The target is the CRISPR-associated endoribonuclease Cas6 from Heimdallarchaeum.

Target sequence: MRLKIFVEKVTDGPLNFNYQHWLASAILRKISESKKEVSQRLHRKTKFKYYNFSNLIIEKKQVSKKGLYFKEAFFYFVSIDNDFLDGLATGVFKDLKFHLGAQQFIVKRIKVEDNEDIKSECTLRTLSPVYTKTLRKNKEGKLKPYDLTPKDLKFNENLHRNLLERYYRYYGRKPKQDFFEITKIHTLKLMRVLIKNSYRRCTLMTFDVQAGKELLEFAYNTGLGEKTGLGFGCIEVVE

Starting nanobody, numbered sequentially along the chain: EVQLVESGGGLVQAGGSLRLSCVASGITLGNNALAWYRQPPGNERDWVATILQEYGNYADSVKGRFTVSRDNAKNTLYLQMNSLEPEDTATYYCWDLEYSIWGQGTLVTVSS

Predicted starting complex, target first:
């Protein structure tokens, strides 16, 4: 299940292009303020998070060197755990206001979107960048992190392995059909996103996929790739 | 022509029960997140309850006493209020966040 959250920017200044970590903080703060039990679960240190969210989706915007100028936007919040969905909605109802850096926002609307009937063959679009990495030898022969793109042979393999590991950790069982194959990429944009203290190479894409239905449903409800709890790898079904 | 109309308020003694209704017209409540608020006399509006599909969340002051529900076929939001206390005296409003619309409210008076 996912929440579609409509927001209005009430300040006139530009939103910094690197707003994603502020959005993450704002979302987690709303959930933390909802109720004590949900806040305690949210702050547990776990290897995987079973919630995810998109970037701001802005239909009418002006792009400048200083950032983004707009009035209205929306984003998705998704989870297979209803406590986090309820927590976010309640936190918003308690206080409609939030900020992303110097820009102030008010939540205008929350809409619950029912789960998609996701087919094993479909077209997907990223609503936030996908992040996945491997280890690769540098010029000095040392293993260093290498941020994968769709041009790398391991990109699909690492996404599949990560998704299967998260699925198994959550359900305690394997999916009935364990395959995941990106068959075509319609659009591709590489971007650098600040994660902690380093910029990481991430992927925005619209792509065709063939995968087990259970794995696709899990990806839809928890995100695709690494760092999904920080808002990476949010997807929607196209068509 | 969009309206939210609350009803079911009245005078009740402490320990009593009331069921409030909020009927929407000109809009469909559907899958929107919906809430109940209340405004005590001389005070600001306070959040009371939220409903997301079938899941209700409640302010600490009403938890265990109030239940929120909806009937999408009737386009109606409900608030069942049990074990009413004098501090529950307020005008009760439903809120659809999509349209930012308040109804006229329904007055609940709880006497000691």
């Amino acid at each position: 299940m996912r929440l579609k959250i409509f927001v209005e920017k009430v300040t006139d200044g530009p939103l910094n292009f690197n707003y994603q970590h502020w959005l993450a903080s704002a979302i987690l703060r709303k959930i933390s303020e909802s109720k004590k039990e949900v806040s305690q679960r949210l702050h547990r240190k776990t290897k995987f998070k079973y919630y995810n969210f998109s970037n701001l989706i802005i239909e009418k915007k002006q792009v400048s060197k200083k950032g983004l100028y707009f009035k209205e936007a929306f984003f998705y919040f998704v989870s297979i755990d209803n406590d986090f969905l309820d927590g976010l909605a309640t936190g918003v109802f308690k206080d409609l206001k939030f900020h992303l850096g110097a820009q102030q926002f008010i939540v205008k609307r929350i809409k619950v979107e029912d789960n998609e009937d996701i087919k094993s063959e479909c077209t997907l679009r990223t609503l936030s960048p996908v992040y996945t990495k491997t280890l690769r030898k540098n010029k000095e022969g040392k293993l260093k992190p290498y941020d994968l793109t769709p041009k790398d042979l391991k990109f699909n393999e690492n996404l599949h392995r990560n998704l299967l590991e998260r699925y198994y950790r959550y359900y305690g069982r394997k999916p009935k059909q364990d395959f995941f194959e990106i068959t075509k990429i319609h659009t591709l944009k590489l971007m650098r996103v600040l994660i902690k203290n380093s910029y990481r190479r991430c992927t925005l894409m619209t792509f065709d996929v063939q995968a087990g239905k259970e794995l696709l449903e899990f990806a839809y409800n928890t995100g695709l790739g690494e760092k999904t709890g920080l808002g990476f790898g949010c997807i929607e079904v196209v068509e | 022509e969009v309206q939210l109309v609350e009803s079911g308020g009245g005078l009740v003694q402490a320990g009593g029960s009331l069921r409030l209704s909020c009927v929407a017209s000109g809009i469909t409540l559907g899958n929107n997140a919906l809430a109940w608020y209340r405004q005590p006399p001389g005070n600001e509006r306070d959040w009371v309850a939220t409903i997301l599909q079938e899941y209700g969340n409640y302010a600490d002051s009403v938890k265990g006493r109030f239940t929120v529900s909806r009937d999408n076929a009737k386009n109606t939001l409900y608030l069942q209020m049990n074990s009413l206390e004098p501090e529950d005296t307020a005008t009760y409003y439903c809120w659809d966040l999509e349209y930012s619309i308040w109804g006229q409210g329904t007055l609940v008076t709880v006497s000691s």

All structures and binding effects described here are computed, not measured.

## Variant 1

N57E replaces a CDR2 asparagine that hydrogen-bonds to target Lys35 and Thr90. L97E replaces a CDR3 leucine lying against target Phe93, Leu96, Lys108, Arg109 and Ile110. Predicted binding is reduced, and no reliable pose emerges. Burying a carboxylate among the leucine's hydrophobic partners may be costly, though either edit could be responsible.

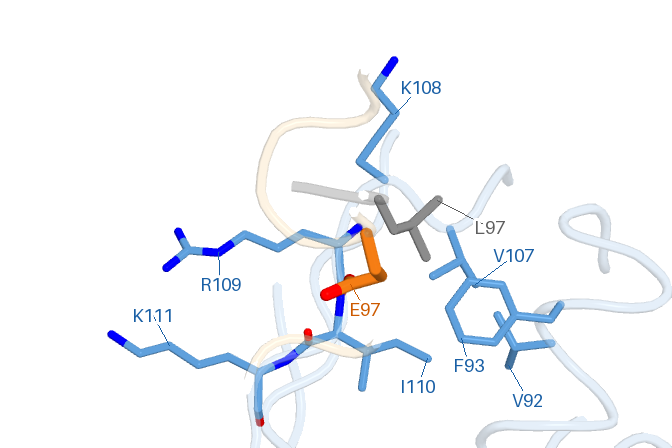
L97E overlaid on the earlier pose near target Phe93 and Ile110, with the old side chain gray, the new one orange and target residues blue. Only one of the repeated predictions is pictured each time, with dashes for its possible hydrogen bonds; a bond that most other predictions lack is treated as absent in the text.

## Variant 2

L52S shortens a CDR2 side chain touching target Leu3, Leu85, Asp86 and Val112, while Y55E replaces a ring resting on target Asn82. The pair is computed to be unfavorable, and the binder's placement is uncertain. Lost hydrophobic contact and repulsion from target Asp86 are both plausible causes.

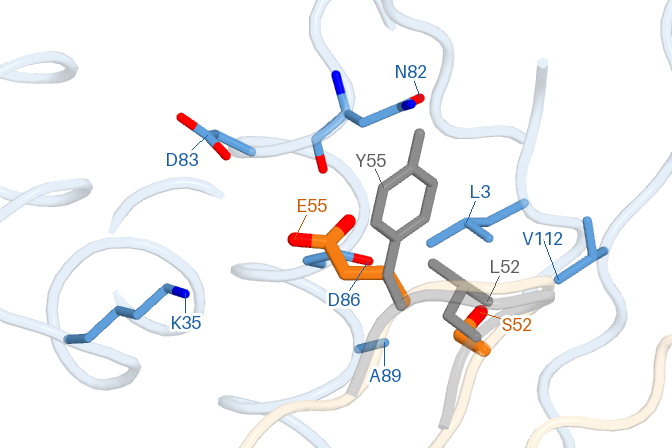
L52S and Y55E overlaid on the earlier pose near target Leu3, Asn82 and Asp86.

## Variant 3

N57Y replaces the asparagine bonded to target Lys35 and Thr90, and S100E changes a CDR3 serine with no stable target contact. Predicted binding is greatly improved, making this the running best. In a shifted pose, Tyr57 lies against target Asp86, Ala89 and Phe93, and Glu100 forms a salt bridge with target Lys108. Binder Trp47 and Leu52 also reach Phe93, while CDR1 loses some contacts. Better burial of Phe93 and the new charge pair may both help.

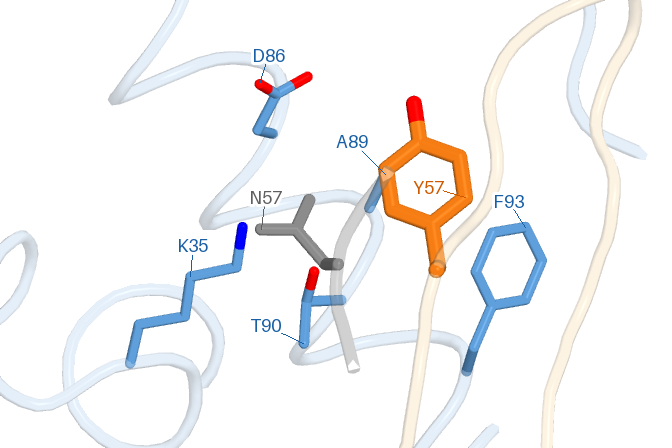
N57Y beside target Asp86, Ala89 and Phe93.

## Variant 4

A33P alters a CDR1 alanine touching target Phe93, and E98A trims a CDR3 glutamate that only grazes target Lys108 and Arg109. By the model, this variant is far less likely to bind. It has no dependable pose to explain why, but proline's rigid backbone may fit this arrangement poorly.

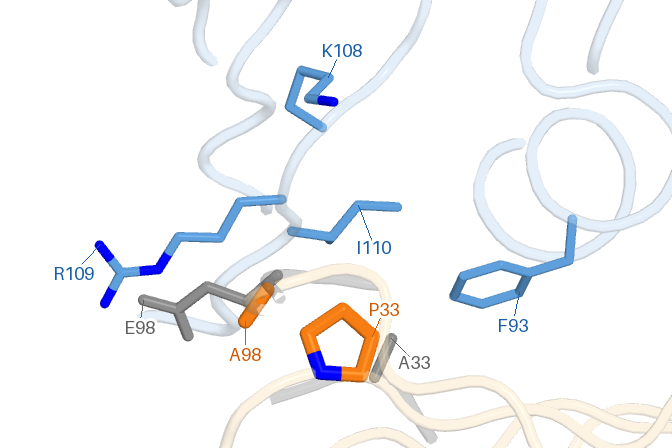
A33P and E98A overlaid on the earlier pose near target Phe93, Lys108 and Arg109.

## Variant 5

L34M changes a CDR1 leucine with no lasting target contact, and E98A again removes the glutamate near target Lys108 and Arg109. Predicted binding is reduced. Met34 stays off the interface and Ala98 brushes Lys108, so the contacts offer little explanation.

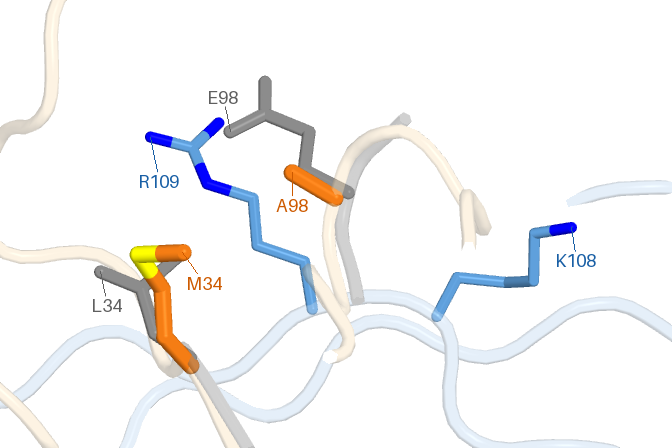
E98A and L34M, shown with target Lys108 and Arg109.

## Variant 6

L34M, at the same noncontacting leucine, joins Y55R and Y57T. Binder Tyr55 touches target Met1 and Val112, and Tyr57 touches target Asp86, Ala89 and Phe93. The combination is computed to be favorable and becomes the running best.

Arg55 hydrogen-bonds to target Asn82 and forms a salt bridge with Asp86, Thr57 meets target Lys35, and Met34 grazes target Phe93. The pose shifts, restoring the hydrogen bond from binder Tyr37 to the Phe93 backbone. Arginine's fit to a polar, acidic patch is a likely contributor, though its effect is not isolated.

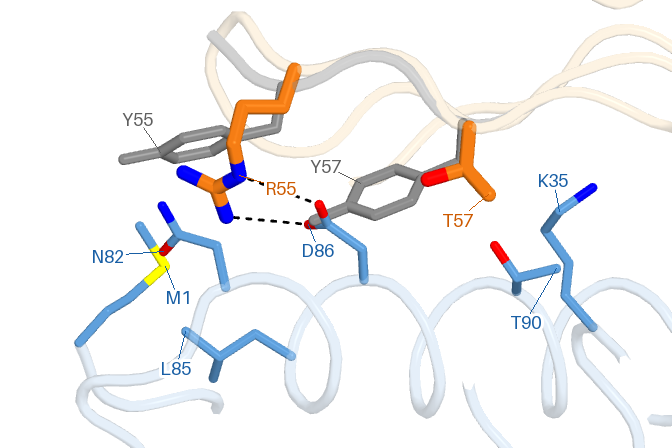
Y55R and Y57T near target Lys35, Asn82 and Asp86, with the old binder overlaid on the new pose.

## Variant 7

A33F enlarges the alanine against target Phe93 and Ile110. R55I removes the arginine bonded to target Asn82 and Asp86, and E98L replaces a glutamate now paired with target Arg109. Predicted binding is sharply reduced, with no trustworthy pose. Crowding at position 33 could compound the loss of salt bridges.

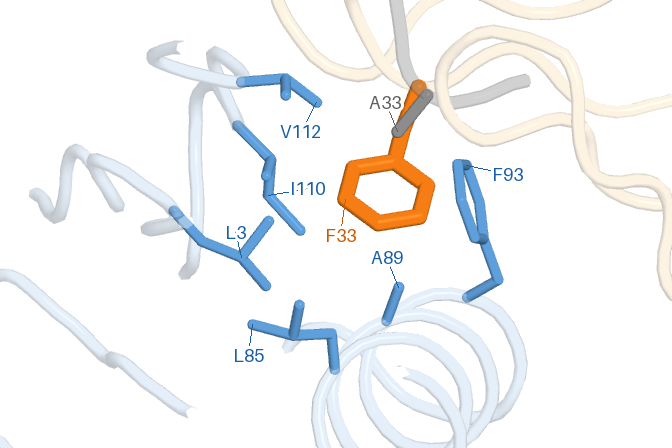
A33F among target Ala89, Phe93 and Ile110.

## Variant 8

L52Q replaces the leucine touching target Met1, Leu3, Leu85, Asp86 and Val112. Y58Q changes a residue whose backbone bonds to target Lys35, and E100L removes the partner of target Lys108. The set is computed to be strongly unfavorable, and the model cannot place it reliably. A polar amide probably suits the leucine's largely hydrophobic surroundings poorly, and the lost charge pair may add to the cost.

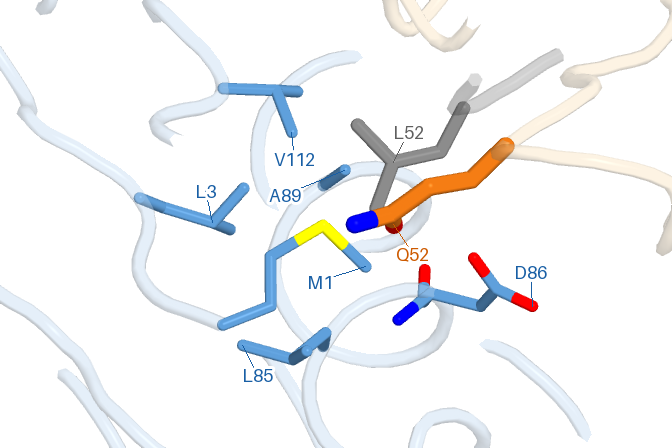
L52Q among target Met1, Leu3, Leu85 and Val112.

## Variant 9

R55Y restores tyrosine in place of the arginine engaging target Asn82 and Asp86. L97M replaces the leucine against target Phe93, Leu96, Arg109 and Ile110. The model finds binding much less likely and gives no clear pose. Tyrosine cannot keep the salt bridge, and flexible methionine may fit less snugly than branched leucine.

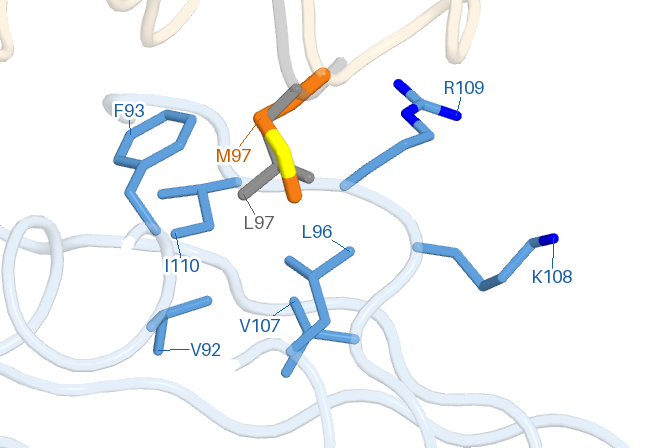
L97M beside target Phe93, Leu96 and Ile110.

## Variant 10

A33P and E98A return, now with Ala33 touching target Phe93 and Ile110, and Glu98 paired with target Arg109. Predicted binding is improved, and both edits enter the running best.

Pro33 keeps alanine's contacts and adds target Ala89, while Ala98 only skims target Lys108. Binder Asn32 gains a hydrogen bond to the backbone of target Val112, as binder Leu52 and Gln53 lose contact with that residue. A better CDR1 fit may outweigh the lost salt bridge. The contrast with variant 4 suggests that these edits depend on the sequence and pose inherited from variant 6.

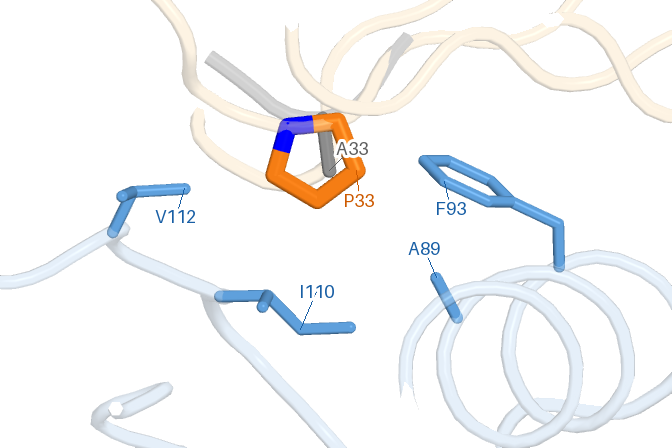
A33P beside target Ala89, Phe93 and Ile110.

## Variant 11

P33R and L97N replace residues that both touch target Phe93 and Ile110, while R55L removes the partner of target Asn82 and Asp86. Together they are computed to be very unfavorable, leaving the pose unresolved. The likely problem is mismatched chemistry, with polar groups facing the hydrophobic patch and a hydrocarbon facing the acidic one.

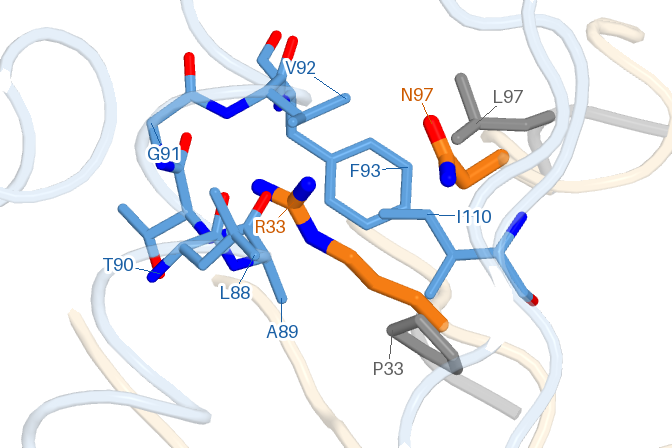
L97N and P33R overlaid on the earlier pose near target Ala89, Phe93 and Ile110.

## Variant 12

Q53L changes a CDR2 glutamine against target Met1, and T57I replaces the threonine against target Lys35 and Thr90. Predicted binding is reduced. Leu53 still touches Met1, but Ile57 trades Thr90 for target Asp86, and binder Thr50 also loses its packing against Thr90. A looser fit there may explain the decline.

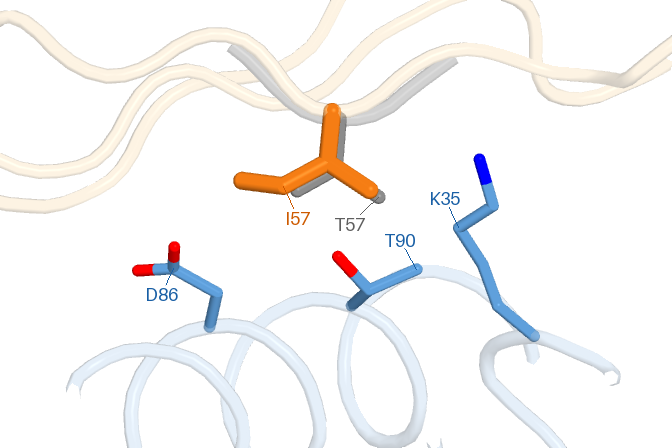
T57I near target Lys35, Asp86 and Thr90.

## Variant 13

R55V removes the arginine bonded to target Asn82 and Asp86, and T57F enlarges the threonine beside target Lys35 and Thr90. This variant is far less likely to bind, by the model, and lacks a convincing pose. Since an earlier running best accommodates tyrosine at 57, the lost salt bridge is the stronger suspect, although a ring may not fit the present pose.

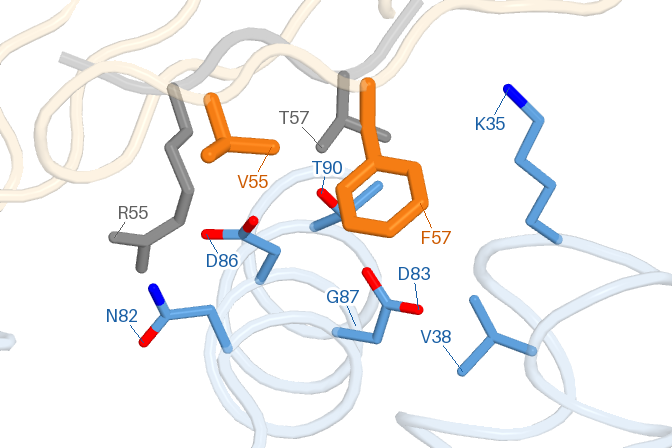
T57F and R55V near target Lys35, Asn82, Asp86 and Thr90.

## Variant 14

T50N replaces a CDR2 threonine that touches target Ala89, Thr90 and Phe93 and hydrogen-bonds to Thr90. A98P changes the alanine skimming target Lys108. The pair is computed to be unfavorable.

Asn50 keeps the hydrogen bond but loses Ala89, and Pro98 remains peripheral. Binder Trp47 and Tyr99 gain contacts, but Leu52 leaves target Met1, and binder Tyr58 and Asp60 lose their bonds to target Lys35. Those losses may outweigh the added packing.

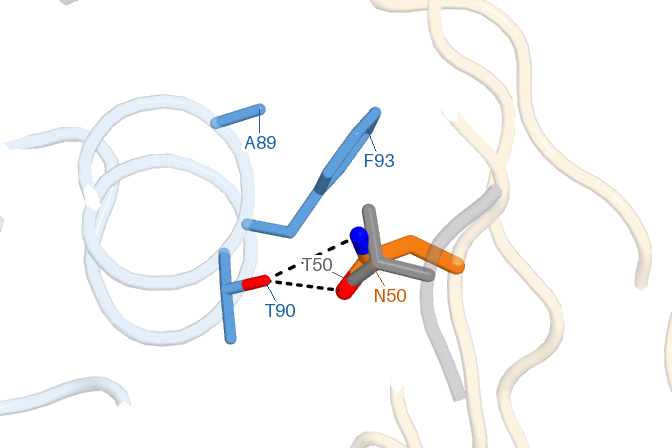
T50N beside target Ala89, Thr90 and Phe93.

## What the target wants

Variant 10 is the overall best, with predicted binding greatly improved over the start. It carries A33P, L34M, Y55R, N57T, E98A and S100E.

Final sequence: EVQLVESGGGLVQAGGSLRLSCVASGITLGNNPMAWYRQPPGNERDWVATILQERGTYADSVKGRFTVSRDNAKNTLYLQMNSLEPEDTATYYCWDLAYEIWGQGTLVTVSS

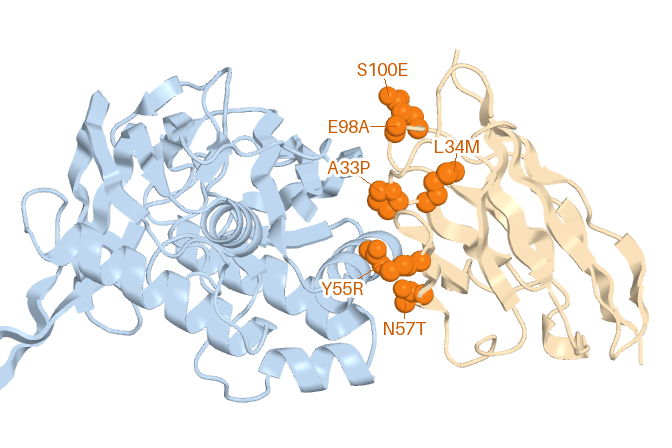
The final complex, with the target pale blue, the binder pale orange and side chains that differ from the start as orange spheres.

The predictions favor a largely nonpolar cradle around target Phe93, built from binder Pro33, Ala35, Tyr37, Thr50, Trp95 and Leu97, with Leu52 covering target Met1 and Leu85 nearby. Around this core they favor complementary charges: binder Arg55 with target Asp86, and binder Asp60 with target Lys35. Binder Glu100 pairs with target Lys108 in earlier poses, but that bridge is not among the final contacts. Alongside Arg55, small, polar threonine is preferred at 57, and position 98 needs no charge when Pro33 is present.

The predictions disfavor variants that put polar residues at 52 or 97, put bulky ones at 33, or give up Arg55. Every variant combines edits, so these preferences are inferences and may change when the pose shifts.